Student: A lone histidine sits in a loop of this site, which is otherwise largely helical and rich in phenylalanine, leucine and isoleucine. The target is a Staphylococcus aminotransferase class I/II-fold pyridoxal phosphate-dependent enzyme, possibly one domain of it, and the binder is a nanobody.

Target: MKVVRKRDDLRSALHTNTKRLREKLKANGIEVLKDSTTHILPVIIGDSQKCKEAAKMLFETFNIYVQAINAPTVKKGTERFRINVTPNHTAEQIDLLVSSIVFVFDQLNIKRSVLVK

Starting nanobody: DVQLVESGGGLVQAGGSLRLSCAASGFTFSVYAMYWGRQAPGKGREWVSGIRPRVGITAYASSVKGRFTISRDNAKNTLYLQMNNLKPEDTALYYCAREDQEKGSRFLEVYWGQGTQVTVSS

How do they meet?

Tutor: Every structure and binding effect here comes from a computational model's assessment of the interface, not from measurement. Numbering runs sequentially along each chain, without an antibody scheme.

That histidine is target H89, and F107 in the binder's CDR3 rests against it and target Q93 and L97. Binder L108 lies against target I64 and L96. From the framework, W47 covers target F62, L96, S99 and S100, while binder A59 and A61 meet target F103.

Student: What does K103→Y do in the binder's CDR3?

Tutor: Predicted affinity falls. The lysine only grazes target N63, and with tyrosine the model cannot place the binder reliably. So slight a contact does not explain the loss.

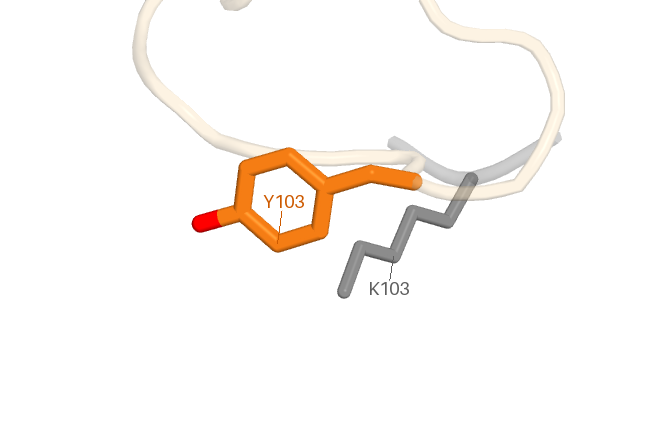
Binder K103→Y, with the old side chain gray and the new one orange; target residues, blue in close-ups, are too distant to appear here. In every panel, a dashed line is a polar contact in that particular model; only those that persist from model to model count as bonds in the text.

Student: And R52→H in CDR2 together with R106→N in CDR3?

Tutor: This variant scores below the parent sequence, meaning the best design so far. Binder R52 brushes target E60, and R106 has no consistent partner. The variant has no dependable pose, and neither substitution can be blamed separately.

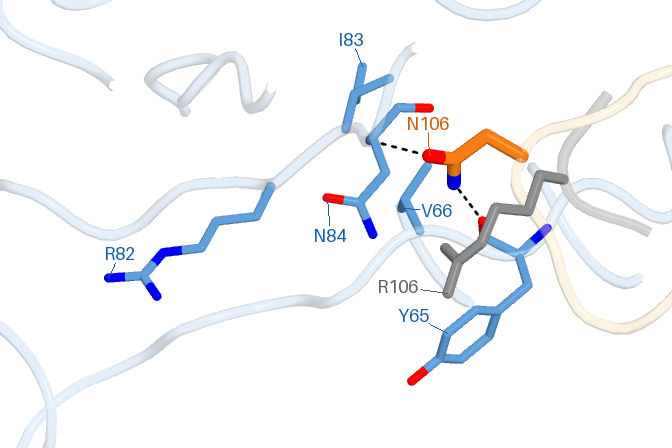
Binder R106→N, with target Y65, V66, R82, I83 and N84.

Student: What about F107→N?

Tutor: It is predicted to be neutral, and the parent sequence stays. The ring's packing against target H89, Q93 and L97 gives way to faint contact with target N63 and I64. The contacts do not explain why losing that packing costs so little.

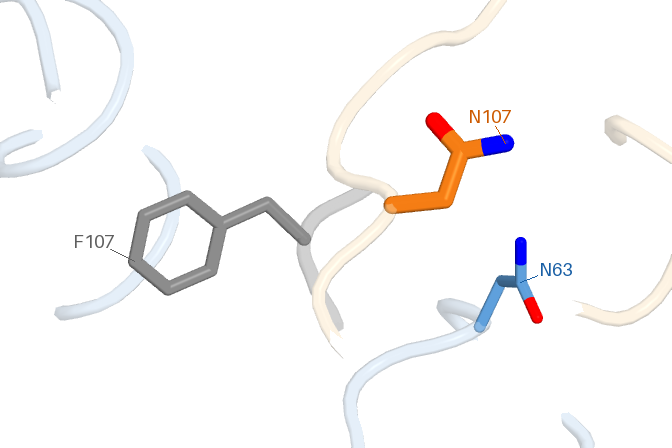
Binder F107→N, with target N63.

Student: How does R106→L fare?

Tutor: The variant is expected to be a weaker binder. The arginine has no stable contact to lose, yet leucine leaves the binding pose uncertain. A long, charged side chain may suit this part of the loop better.

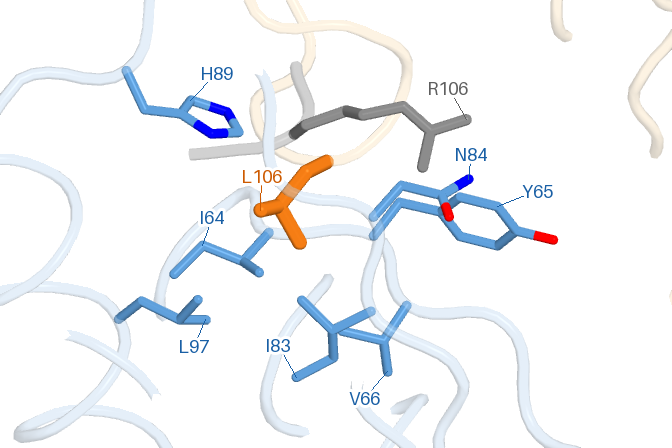
Binder R106→L, with target residues including I64, Y65, N84 and H89.

Student: And leucine at another position, K103→L?

Tutor: Predicted affinity falls. Lysine's glancing contact with target N63 is replaced by no clear arrangement. Both leucine and tyrosine remove a positive charge, which might matter here.

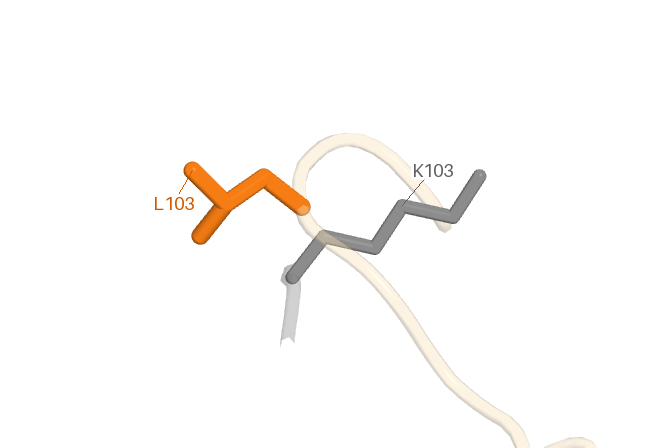
Binder K103→L, with no target residue near enough to draw.

Student: Suppose E102→P and R106→V come together in CDR3.

Tutor: The pair is predicted to be deleterious. Neither original residue holds a lasting target contact, and the variant cannot be positioned with confidence. This result alone cannot separate the two effects.

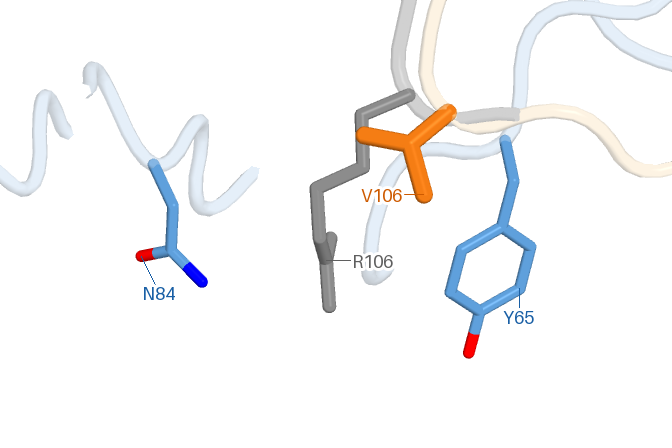
Binder R106→V, with target Y65 and N84.

Student: What happens with I57→K in CDR2?

Tutor: Predicted affinity rises, and this variant becomes the parent sequence. Neither side chain steadily touches the target, so the contacts offer no explanation. Lysine may simply suit a position outside the interface better than a hydrophobic residue does.

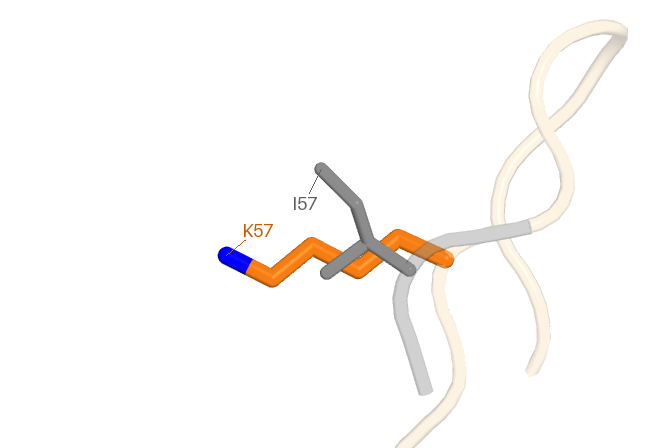
Binder I57→K, with no target residue near enough to draw.

Student: And E102→P by itself?

Tutor: It is predicted to be beneficial and is carried forward with K57. Proline, like the glutamate, has no regular target partner, but binder A59 gains packing against target Q107. Proline restricts the backbone and may help shape CDR3. This points to R106→V as the liability in the earlier pair, although that variant also lacks K57.

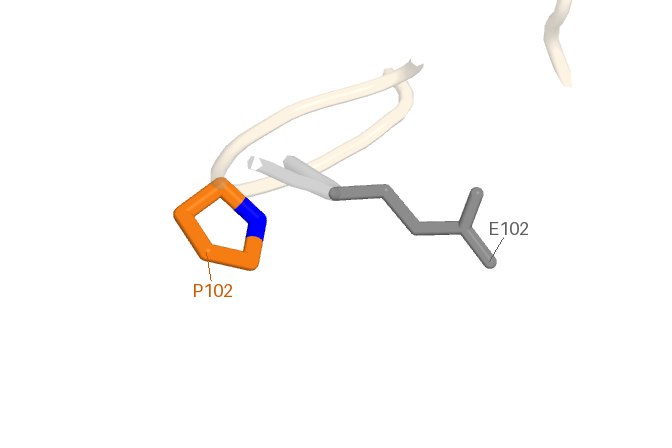
Binder E102→P, with no target residue near enough to draw.

Student: Further along CDR3, what does E109→M do?

Tutor: Predicted affinity falls sharply. The glutamate just reaches target N63, and methionine yields no trustworthy pose. The position may prefer a polar side chain.

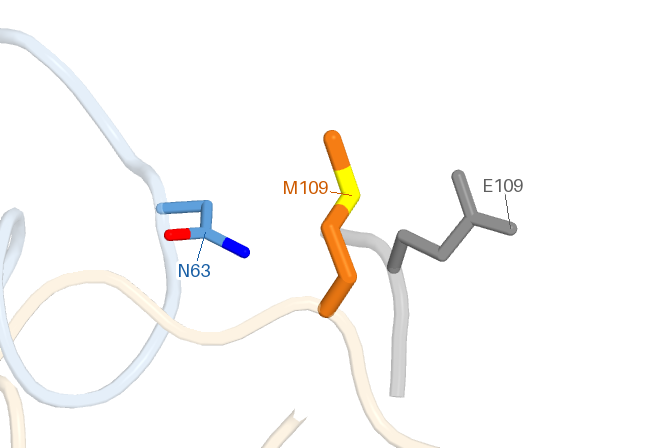
Binder E109→M, with target N63.

Student: How about D100→H in the same loop?

Tutor: It scores below the parent sequence. Aspartate skims target N63, whereas histidine finds no steady partner. Binder L108 gains target F62 but loses Q93 and L96, and binder A59 loses target Q107. The cost may therefore come from disturbed packing elsewhere.

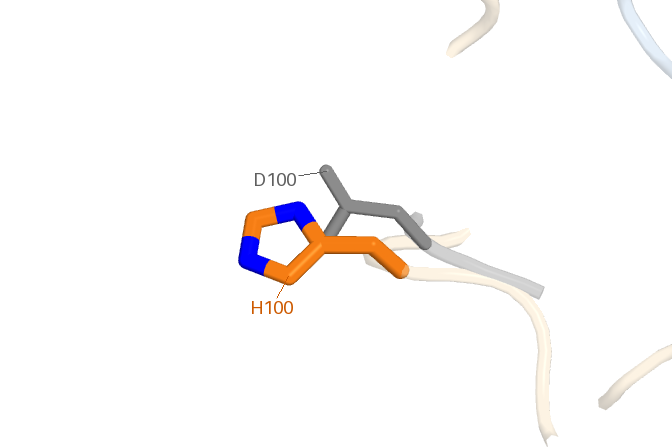
Binder D100→H, with no target residue near enough to draw.

Student: What about K103→S?

Tutor: This is expected to be a much weaker binder. In this background neither lysine nor serine keeps a target contact. Binder R106 gains packing on target Y65 and binder W112 a hydrogen bond to target E92, but binder A59 and L108 lose target Q107 and L96, respectively. With tyrosine and leucine also unfavorable, the lysine plausibly acts indirectly, through charge or loop shape.

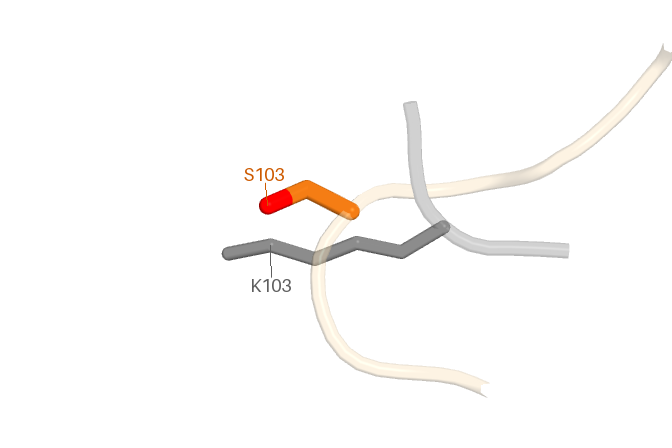
Binder K103→S, with no target residue near enough to draw.

Student: And A59→K in CDR2?

Tutor: It is predicted to be strongly deleterious. Alanine's methyl group fits against target F103 and Q107, while the lysine variant has no settled placement. There is probably too little room for a long, charged side chain.

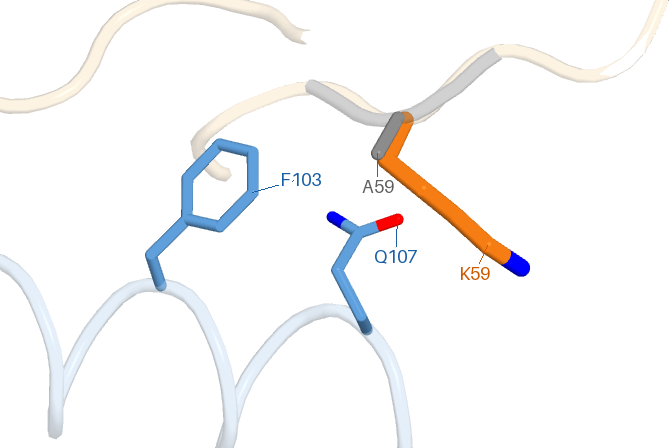
Binder A59→K, with target F103 and Q107.

Student: What does L108→F do?

Tutor: It scores far below the parent sequence, in which the leucine nestles among target I64, Q93, L96 and L97. With phenylalanine the pose is unresolved. Both are hydrophobic, so the ring's size and rigidity are the likelier problem.

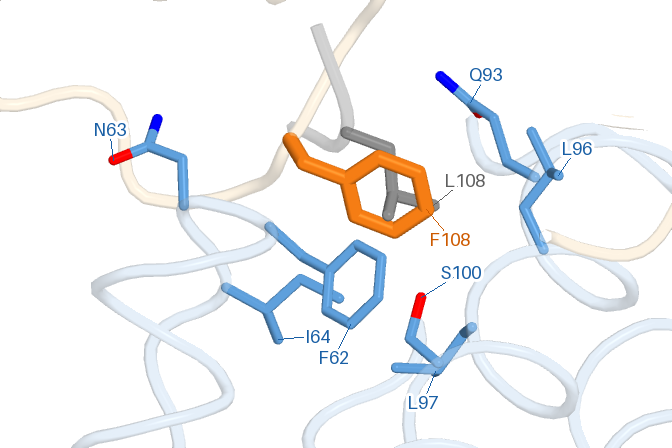
Binder L108→F, with target residues including I64, Q93, L96 and L97.

Student: And D100→S combined with L108→T?

Tutor: Predicted affinity falls. Serine keeps aspartate's marginal contact with target N63. Threonine trades leucine's packing for a hydrogen bond to the backbone of target F62. That looks like a poor exchange on a largely hydrophobic patch, though neither substitution is isolated.

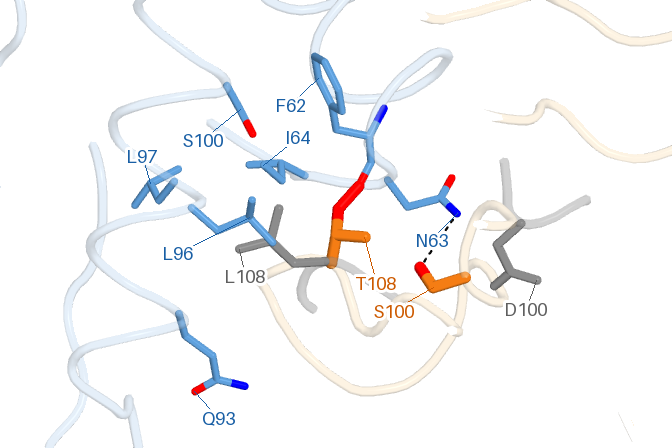
Binder L108→T and D100→S, with target residues including F62, N63, I64 and L96.

Student: How does F107→W turn out?

Tutor: A far weaker binder is expected. Phenylalanine lies against target H89, Q93 and L97, but tryptophan gives no convincing pose. Since asparagine is neutral in the starting design, extra bulk seems more costly here than losing the ring.

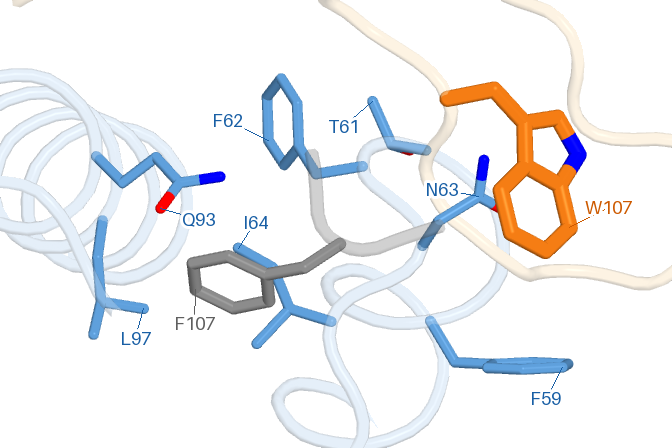
Binder F107→W, with target residues including F62, I64, Q93 and L97.

Student: What about G104→P with E109→S, both in CDR3?

Tutor: Predicted affinity rises, and both enter the parent sequence. The old residues each barely reach target N63. Now proline packs against target F59, and serine hydrogen-bonds to target Q93. Proline offers a nonpolar ring to an aromatic neighbor and may stiffen the loop, while serine's hydroxyl suits a glutamine amide. Neither can take the credit alone.

The pose also shifts. Binder E99 hydrogen-bonds to target N63, and binder S105 pairs with that residue backbone to backbone. The backbone hydrogen bond to target S99 passes from binder W47 to R45. Binder A59 loses target Q107, and binder S62 loses its hydrogen bond to target D106.

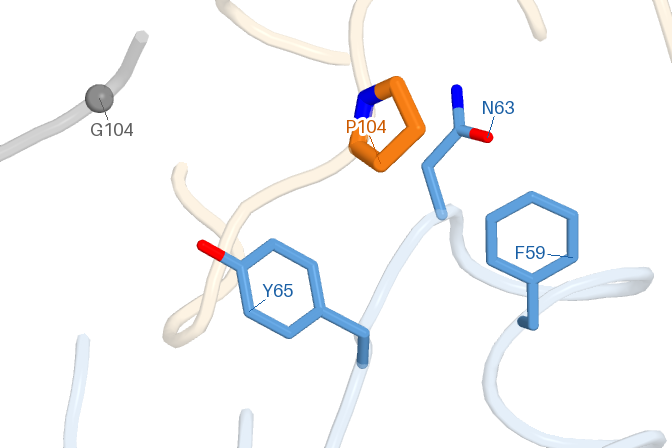
Binder G104→P, with target F59, N63 and Y65.

Student: And K103→S together with P104→L?

Tutor: The variant scores far below the parent sequence. There, lysine lightly touches target N63 and proline rests on target F59; with both replaced, no reliable pose emerges. K103→S is strongly unfavorable alone in an earlier background, so leucine's share is unknown.

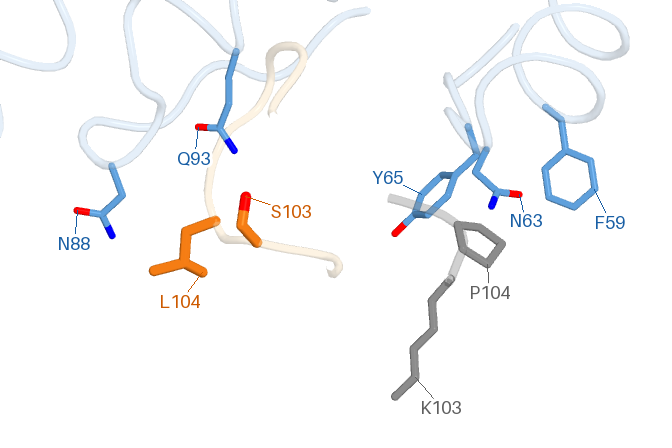
Binder P104→L and K103→S, with target F59, N63, Y65, N88 and Q93.

Student: Which design comes out best overall?

Tutor: The one carrying I57→K, E102→P, G104→P and E109→S. It scores far above the starting design, and its predicted interface is moderately confident.

Its sequence: DVQLVESGGGLVQAGGSLRLSCAASGFTFSVYAMYWGRQAPGKGREWVSGIRPRVGKTAYASSVKGRFTISRDNAKNTLYLQMNNLKPEDTALYYCAREDQPKPSRFLSVYWGQGTQVTVSS

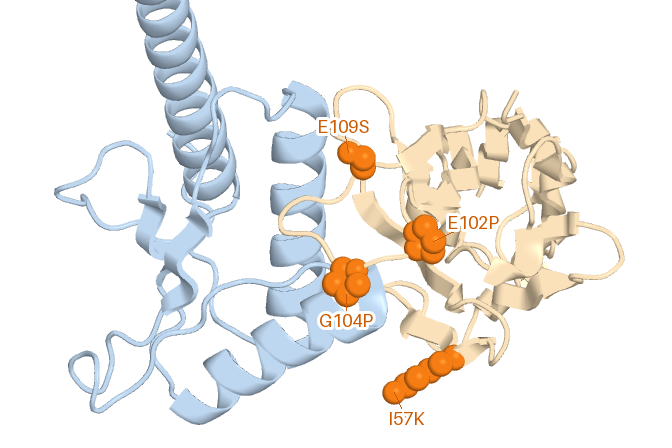
The whole final complex, with the target pale blue, the binder pale orange and the side chains that differ from the start as orange spheres.

Student: So what does this target want from a binder?

Tutor: The predictions favor well-fitted hydrophobic side chains over the patch around target F62, I64 and L96, supplied by binder W47, L108, V110 and W112. Leucine is preferred at binder 108, and a small alanine at 59 against target F103. Binder F107 covers target H89, Q93, I94 and L97, although the starting design tolerates asparagine there. Hydrogen bonds surround this packing: binder Y60, S62 and K65 reach target Q107, and the backbone of binder S105 pairs with target N63 and Y65.

In CDR3, the predictions favor proline at 102, and proline at 104 together with serine at 109, facing target F59 and Q93. They also favor lysine at binder 57 and keeping binder D100, K103 and R106, so a residue with little contact is not necessarily free to change. They disfavor methionine at binder 109 and added bulk at 59, 107 and 108.